# Redesigning a nanobody's grip on an AlpA family regulator

The target is an AlpA family transcriptional regulator from an unclassified *Acidovorax*, and the sequence used may be only one domain of it. The site poses a mixed chemical problem. Greasy side chains, including a tryptophan and several leucines, sit among positive charges, a histidine and exposed backbone. A binder has to bury the first group without leaving the others unsatisfied.

The binder is a nanobody. Every structure and every outcome below comes from a prediction model, and none has been tested in the laboratory.

Target sequence: MIDSTQHTLPQYNDSSLLRASDIFSTPRRRGVLPIGKTTFYRWVDKGLVPKGKKISGTPLWPYAVIRQLAEHLPQ

Starting nanobody sequence: QVQLQESGGGLVEAGGSLRLSCLGSGLAFRIFDVGWFRQAPGKEREFVASIDPYGDTTNYADSVKGRFTISRDNAKNTVYLQMSSLKPEDTAVYYCAGISLRRRTVWGQGTQVTVSS

Structure prediction before any mutation:
């Protein structure tokens, strides 16, 4: 995971649909946002992140939405 | 890129009320700390009020406590400053500022508030 963290994210396009686990980060797995699971869900609950759209029961977020937030968070 | 636009300034009589709005561009505005600052002619810009992204923590300068209220509506991407019991000393250009978790500050262009006696 050393150095590979910067290169392990999938190549998403703006129409890619992400699960929450693709978005938040853990100590062992880098997500699109440098925030943990608890913070991500708090942001959704407080409206800082829009609700995910459920597709077959799974909430999903467009990459374009998540990328806007990533641009203003510590790398 | 986040940009800020203030509105709601104007001329008001002492004792009156006015509501300023700070409209942020882009979703990322919702995760900024946001503050109001003011600058009277010939004076340094001074802090007025601030609010965290959650709306849980607000701060006020002593000179405005009890008269001004900061709030935010994330659905409208807007932070408000409700000003009551206005005094001629409140006359200034009011600026909105947003501070990201990267500690970068963005400023609006300001809106003039003039309180006549």
């Amino acid at each position: 995971m050393i150095d590979s963290t910067q290169h392990t994210l999938p190549q998403y396009n703006d129409s890619s649909l992400l699960r929450a686990s693709d978005i938040f980060s853990t100590p062992r797995r880098r997500g699109v946002l440098p925030i943990g699971k608890t913070t991500f869900y708090r942001w959704v609950d407080k409206g800082l992140v829009p609700k995910g759209k459920k597709i077959s029961g799974t909430p999903l977020w467009p990459y374009a939405v998540i990328r806007q937030l990533a641009e203003h968070l510590p790398q | 890129q986040v940009q800020l636009q203030e509105s709601g300034g104007g001329l008001v009589e002492a004792g009156g009320s006015l509501r300023l709005s700070c409209l942020g561009s882009g979703l990322a505005f919702r995760i900024f700390d946001v503050g109001w600052f003011r600058q009277a002619p010939g004076k340094e810009r001074e802090f007025v009020a601030s609010i965290d992204p959650y709306g849980d923590t607000t701060n006020y300068a002593d000179s405005v406590k009890g008269r001004f209220t900061i709030s935010r509506d994330n659905a409208k991407n807007t932070v408000y400053l409700q000003m009551s019991s206005l005094k001629p000393e409140d006359t200034a250009v009011y600026y909105c500022a947003g501070i990201s978790l990267r500690r970068r500050t963005v400023w609006g262009q300001g809106t003039q508030v003039t309180v006549s006696s």

Residues are numbered sequentially along each chain shown, so the nanobody numbers don't follow an antibody scheme.

In the starting model, CDR1 covers much of the site. The binder's I31 reaches the target's W43, L48, L69 and L73, while L27 sits against P50 and L69. R30 hydrogen-bonds to the backbone of G47, and A28 and F32 lie against H72. In CDR2, Y54 contacts R42, W43, K46 and L48 and hydrogen-bonds to W43, while D56 forms a salt bridge with R42. In CDR3, L101 and R102 cover the target's far end, around H72, L73 and P74. This design is the first incumbent.

## S100->H

The first mutant changes one CDR3 residue, S100->H. The substitution is predicted to destabilize the complex by a large margin, and the incumbent stays.

The binder's S100 is a small polar residue that only grazes the target's H72. With H100, the model no longer settles on a reliable placement, so there are no new contacts to compare. Histidine is much bulkier than serine, and a likely reason is that this spot has little room for it.

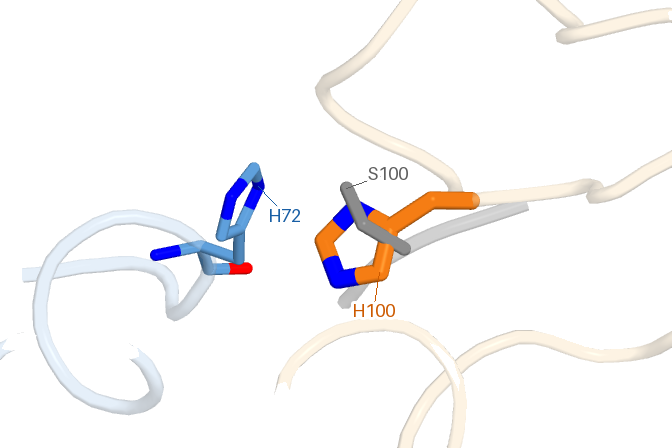
Close-up of S100->H beside the target's H72, with the old side chain in gray, the new one in orange and the target in blue. Here and below, any dashes link polar atoms that lie close in one sampled model; only those that persist from model to model count as bonds in the text.

## Y54->W and D56->S

Two CDR2 substitutions come together here: Y54->W and D56->S. The modelled interface deteriorates sharply, so the incumbent is kept.

The binder's Y54 lies across R42, W43, K46 and L48 and hydrogen-bonds to W43, while D56 pairs its negative charge with R42. The mutant has no dependable pose. Serine has no charge to offer R42, which may contribute, but W54 changes at the same time and the two effects can't be separated.

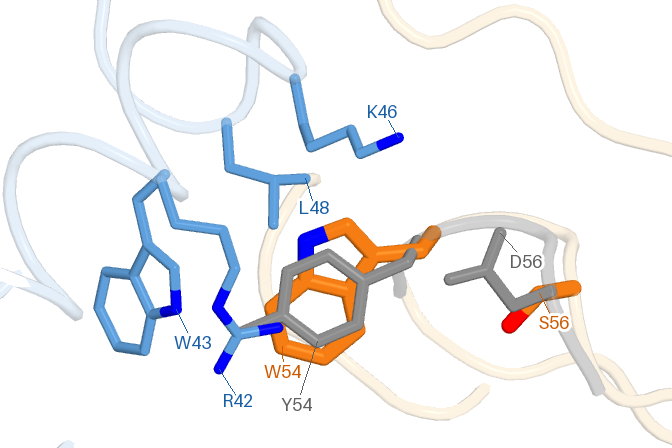
Close-up of Y54->W and D56->S, with the target's R42, W43, K46 and L48.

## A28->T and F32->L

This mutant carries two CDR1 substitutions, A28->T and F32->L. Together they are computed to be strongly unfavorable, and the incumbent remains in place.

Both original residues touch the target's H72, A28 with a tiny side chain and F32 with an aromatic ring. The model finds no trustworthy arrangement for the double mutant. Leucine keeps the greasy character of F32 but loses the ring, while threonine adds bulk and a hydroxyl. Either change could matter, and this test doesn't say which does.

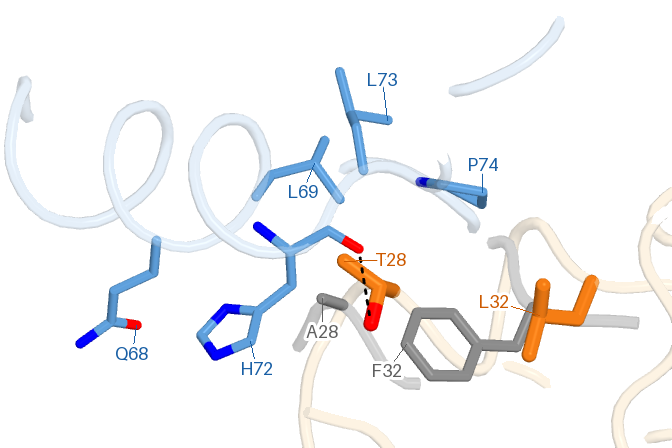
Close-up of A28->T and F32->L, with the target's Q68, L69, H72, L73 and P74.

## L27->P and L101->M

One substitution falls in CDR1, L27->P, and the other in CDR3, L101->M. The modelled interface improves plainly, and this mutant becomes the incumbent.

The binder's L27 had touched P50 and L69, and its backbone had hydrogen-bonded to Q68. P27 rests on V65 and Q68 instead. In CDR3, L101 had contacted L73 and P74, whereas M101 reaches W43 and P74. Elsewhere, R30 gains P50 and P53 gains L48, but the salt bridge from D56 to R42 disappears. The contacts are exchanged rather than simply added, so they don't fully explain the gain, and neither substitution can claim it.

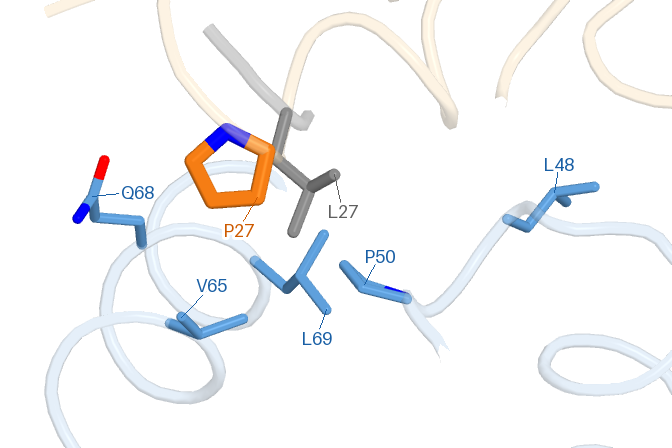
Close-up of L27->P, with the target's L48, P50, V65, Q68 and L69.

## I31->S

A single CDR1 substitution, I31->S, is tested next. It is predicted to destabilize the complex severely, and the incumbent stands.

The binder's I31 sits among the target's W43, L48, L69 and L73, the greasiest part of the site. The mutant yields no reliable pose. Serine is smaller and polar, so it probably can't replace the hydrophobic contact that isoleucine supplies. Since nothing else changes, the loss belongs to this position.

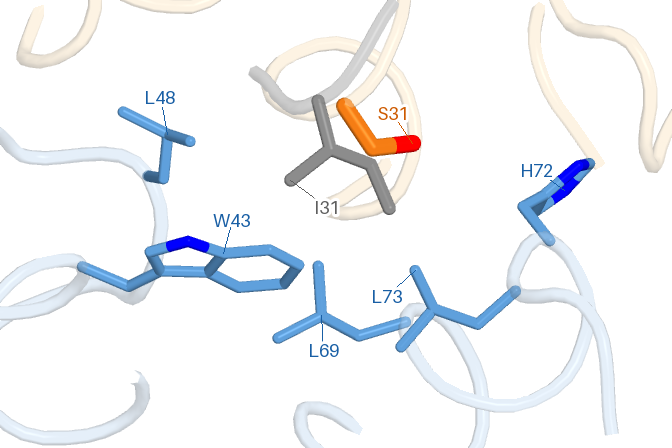
Close-up of I31->S laid onto the earlier design's pose, with the target's W43, L48, L69, H72 and L73.

## P27->D and Y54->K

This mutant pairs P27->D in CDR1 with Y54->K in CDR2. The pair is computed to be highly unfavorable, and the incumbent is unchanged.

P27 had rested on the target's V65 and Q68, and Y54 on R42, W43, K46 and L48. Neither new side chain can be placed with confidence. Lysine brings a positive charge close to R42 and K46, which already carry the same charge, so repulsion is a reasonable suspect. Aspartate also puts a charge near greasy V65, and the blame can't be divided between them.

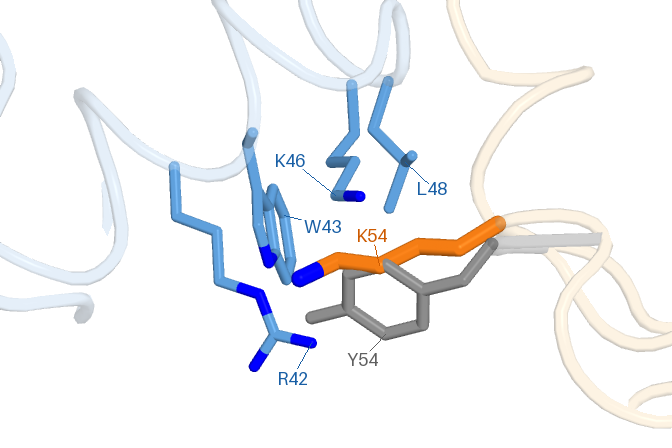
Close-up of Y54->K laid onto the earlier design's pose, with the target's R42, W43, K46 and L48.

## P27->L and I31->L

Two leucines enter CDR1 through P27->L and I31->L. The modelled interface deteriorates, though less drastically than in the mutants that lose their pose, and the incumbent holds.

L27 touches the target's P50 and V65, and its backbone hydrogen-bonds to Q68. L31 keeps all four of the contacts made by I31: W43, L48, L69 and L73. The binder's N74 and R102 even gain hydrogen bonds to the backbones of K46 and E71, while R30 loses P50. On contacts alone this mutant looks respectable, so the list doesn't explain its lower standing.

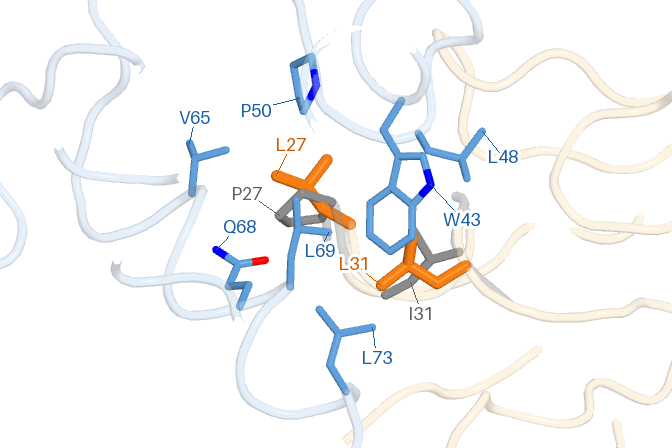
Close-up of P27->L and I31->L, with the target's W43, L48, P50, V65, Q68, L69 and L73.

## R30->L

In CDR1, R30->L replaces a long charged side chain with a shorter greasy one. The substitution is predicted to destabilize the complex by a wide margin, and the incumbent is retained.

The binder's R30 had hydrogen-bonded to the backbone of G47 and touched L48 and P50. L30 keeps only L48. Leucine's side chain can't form hydrogen bonds, so the lost bond to G47 is the likeliest cost, alongside the lost contact with P50.

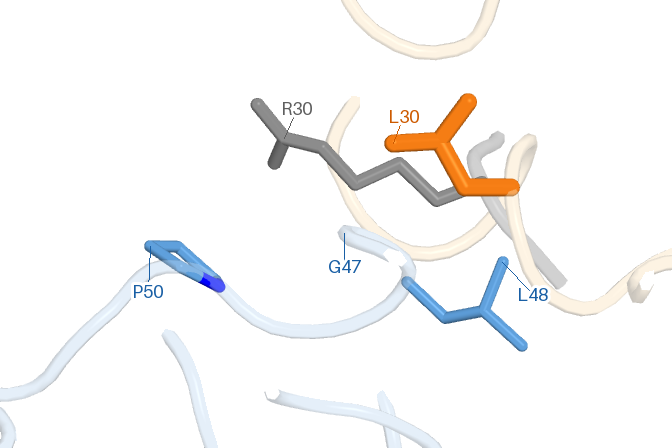
Close-up of R30->L, with the target's G47, L48 and P50.

## G26->N and P27->I

Neighboring CDR1 positions change together in this mutant: G26->N and P27->I. The pair is computed to be clearly favorable, and it becomes the incumbent.

The binder's G26 had hardly reached Q68, while N26 makes proper contact with it. P27 had touched V65 and Q68; I27 covers those two plus P50 and L69. S100 also gains contact with H72, although R30 gives up P50. A larger hydrophobic side chain at position 27 plausibly suits this greasy patch, but N26 arrives with it and may share the credit.

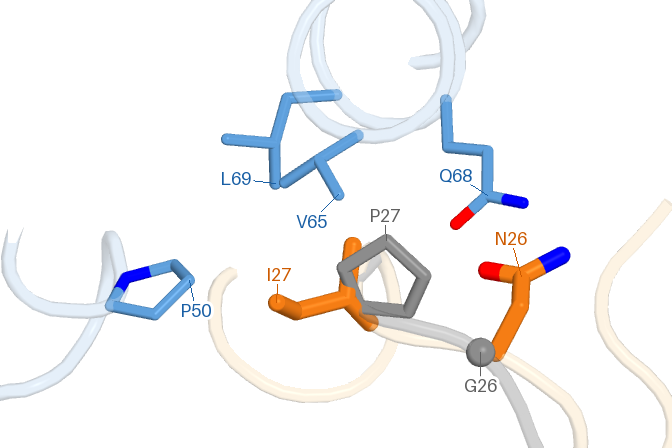
Close-up of G26->N and P27->I, with the target's P50, V65, Q68 and L69.

## F32->I and R102->S

This mutant combines F32->I in CDR1 with R102->S in CDR3. The modelled interface deteriorates, and the incumbent stays put.

I32 still touches the target's H72, as F32 did, but without an aromatic ring. S102 makes only marginal contact with H72, L73 and P74, whereas R102 had lain firmly on H72 and L73. Serine's short side chain probably covers too little here. The binder's Q1 and V2 gain backbone hydrogen bonds to E71 and H72, and V2 also touches H72, but these don't make up the difference. P53 loses L48.

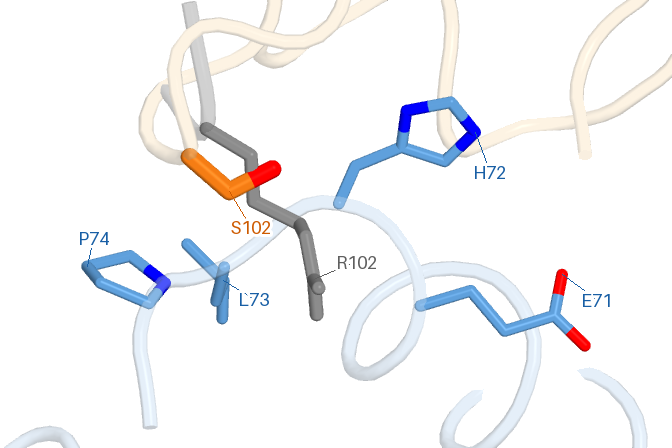
Close-up of R102->S, with the target's E71, H72, L73 and P74.

## F32->Y and Y54->L

F32->Y in CDR1 is joined by Y54->L in CDR2. The two are predicted to destabilize the complex strongly, leaving the incumbent as it was.

Y32 keeps the ring facing the target's H72 and adds a hydroxyl. L54 gives up both the aromatic ring and the ability to hydrogen-bond to W43. The model offers no confident placement of this mutant. The loss at position 54 is the more obvious suspect, but Y32 can't be cleared.

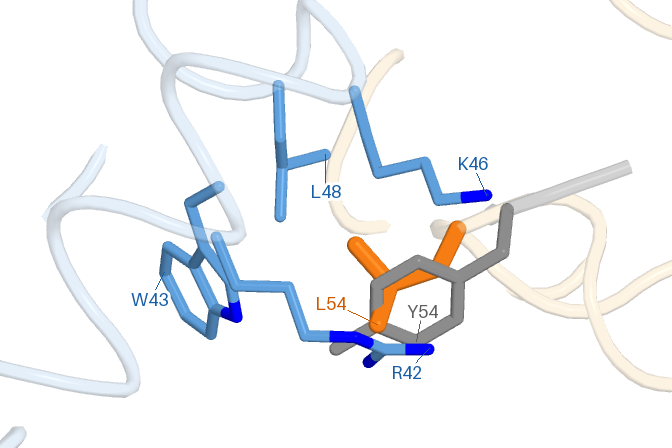
Close-up of Y54->L, with the target's R42, W43, K46 and L48.

## I27->P

With N26 in place, I27->P puts proline back at this CDR1 position on its own. The substitution is computed to be unfavorable, and the incumbent keeps its isoleucine.

The binder's I27 had touched P50, V65, Q68 and L69, but P27 keeps only V65. R30 regains P50 while losing its hydrogen bond to the backbone of G47. Proline's smaller side chain probably covers less of the hydrophobic patch. This test isolates position 27, and here the model prefers isoleucine.

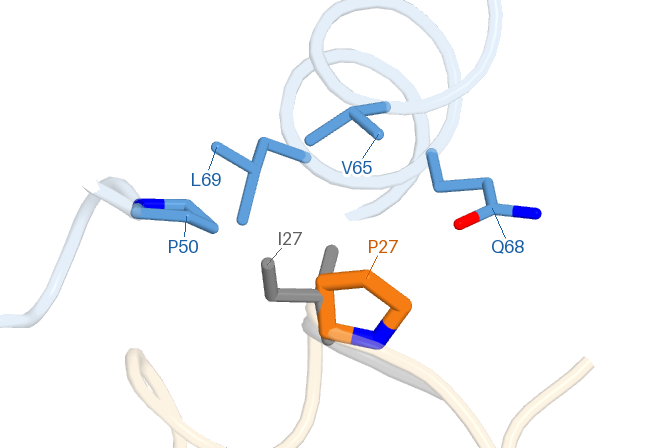
Close-up of I27->P, with the target's P50, V65, Q68 and L69.

## S100->D

CDR3 position 100 returns with a different residue, S100->D. The modelled interface improves plainly, and this mutant is the new incumbent.

The binder's S100 had touched H72. D100 keeps that contact and adds a hydrogen bond to the same histidine. Around it, V2 also touches H72, the backbones of M101 and H72 hydrogen-bond, and R104 hydrogen-bonds to the backbone of E71. M101 loses P74. A compact, polar, negatively charged side chain seems well matched to H72.

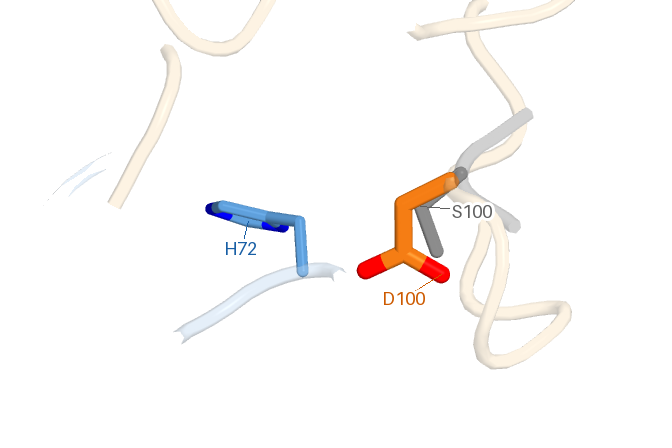
Close-up of S100->D beside the target's H72.

## I27->T and F32->M

Two CDR1 substitutions are combined here, I27->T and F32->M. The mutant is predicted to destabilize the complex by a large margin, so the incumbent stays.

T27 gains a hydrogen bond to the target's Q68 but otherwise touches only P50, losing V65 and L69. M32 still touches H72, without the aromatic ring of F32. The binder's N74 loses G47, and R104 loses its hydrogen bond to H72. Threonine's shorter, more polar side chain may be a poor trade in a greasy patch, though M32 could be part of the problem.

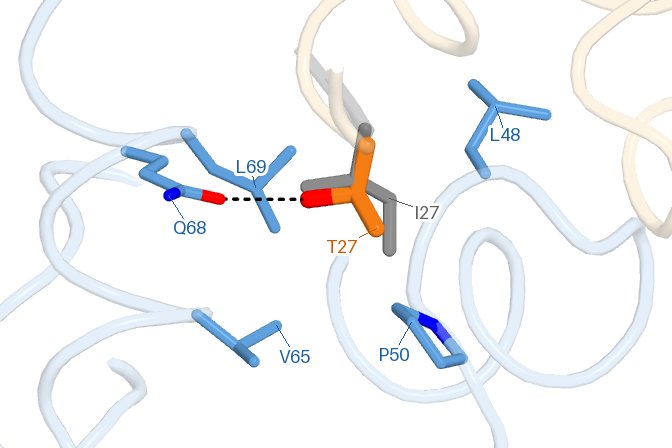
Close-up of I27->T, with the target's L48, P50, V65, Q68 and L69.

## D100->I

D100->I swaps the charged CDR3 residue for a greasy one. This single substitution is computed to be severely unfavorable, and the incumbent survives.

I100 still touches the target's H72 but can't hydrogen-bond to it through its side chain. M101 regains P74, while N26 loses Q68, A28 loses L69 and N74 loses G47. The missing hydrogen bond is the most direct explanation: touching H72 isn't enough when the polar partner is gone.

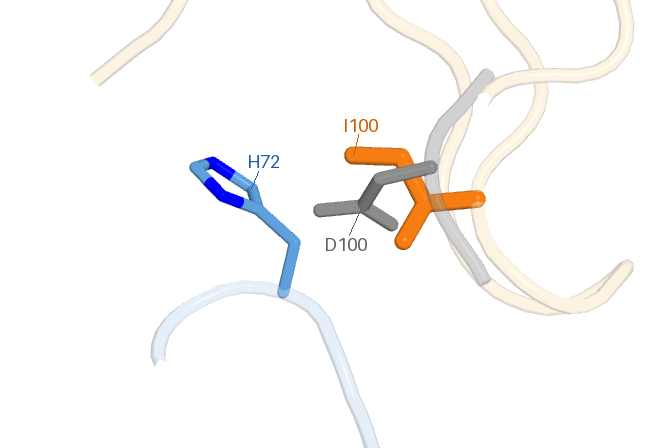
Close-up of D100->I beside the target's H72.

## I27->P and I99->R

Proline appears again at CDR1 position 27, now alongside I99->R in CDR3. The modelled interface is essentially unchanged, so the incumbent is kept.

P27 again retains only V65 of the target residues that I27 had touched. R30 gains P50, and N74 gains a hydrogen bond to the backbone of G47. Neither I99 nor R99 makes a steady contact with the target. Arginine may offset the cost of proline seen earlier, but the contacts don't show how.

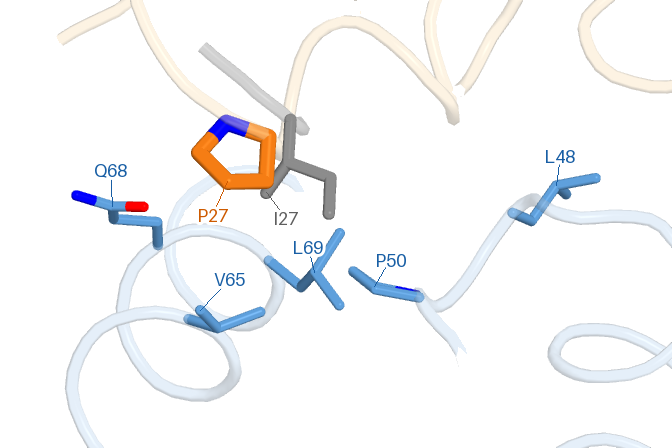
Close-up of I27->P, with the target's L48, P50, V65, Q68 and L69.

## The final design

The overall best is the last incumbent, the S100->D mutant. Relative to the start it carries G26->N, L27->I, S100->D and L101->M, and its modelled interface is far better.

Final nanobody sequence: QVQLQESGGGLVEAGGSLRLSCLGSNIAFRIFDVGWFRQAPGKEREFVASIDPYGDTTNYADSVKGRFTISRDNAKNTVYLQMSSLKPEDTAVYYCAGIDMRRRTVWGQGTQVTVSS

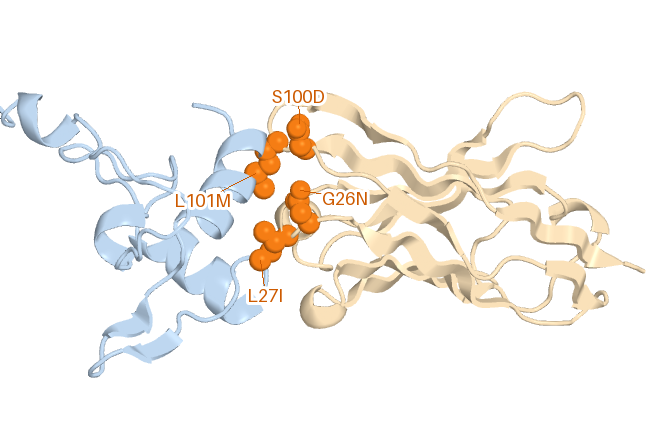
The whole final complex, with the target in pale blue, the binder in pale orange and the side chains that differ from the start as orange spheres.

## What this target wants from a binder

The predictions favor a greasy center with polar contacts around it. At position 31, isoleucine fills the space among the target's W43, L48, L69 and L73. Serine fails there on its own, and leucine came only in a weaker pair. Position 27 wants a hydrophobic side chain that spreads over P50, V65 and L69. Isoleucine is the best supported; proline is weaker alone, though roughly neutral beside R99, while aspartate and threonine appear only in poor pairs.

Around that center, polar groups matter. R30 should keep its hydrogen bond to the backbone of G47, since leucine alone is costly. Position 100 gives the clearest lesson: aspartate suits H72, serine is acceptable, and histidine and isoleucine are both strongly disfavored.

Other advice is more tentative because the edits came in pairs. Keeping Y54 looks wise, as every mutant that replaces it fares far worse, and lysine there also risks repulsion from R42 and K46. F32 is likewise best left alone, and R102 probably helps cover H72 and L73. N26 and M101 belong to successful pairs, but neither has been tested alone. The salt bridge from D56 to R42 seems dispensable, since the interface improved when it vanished, although that doesn't show that D56 itself can be replaced.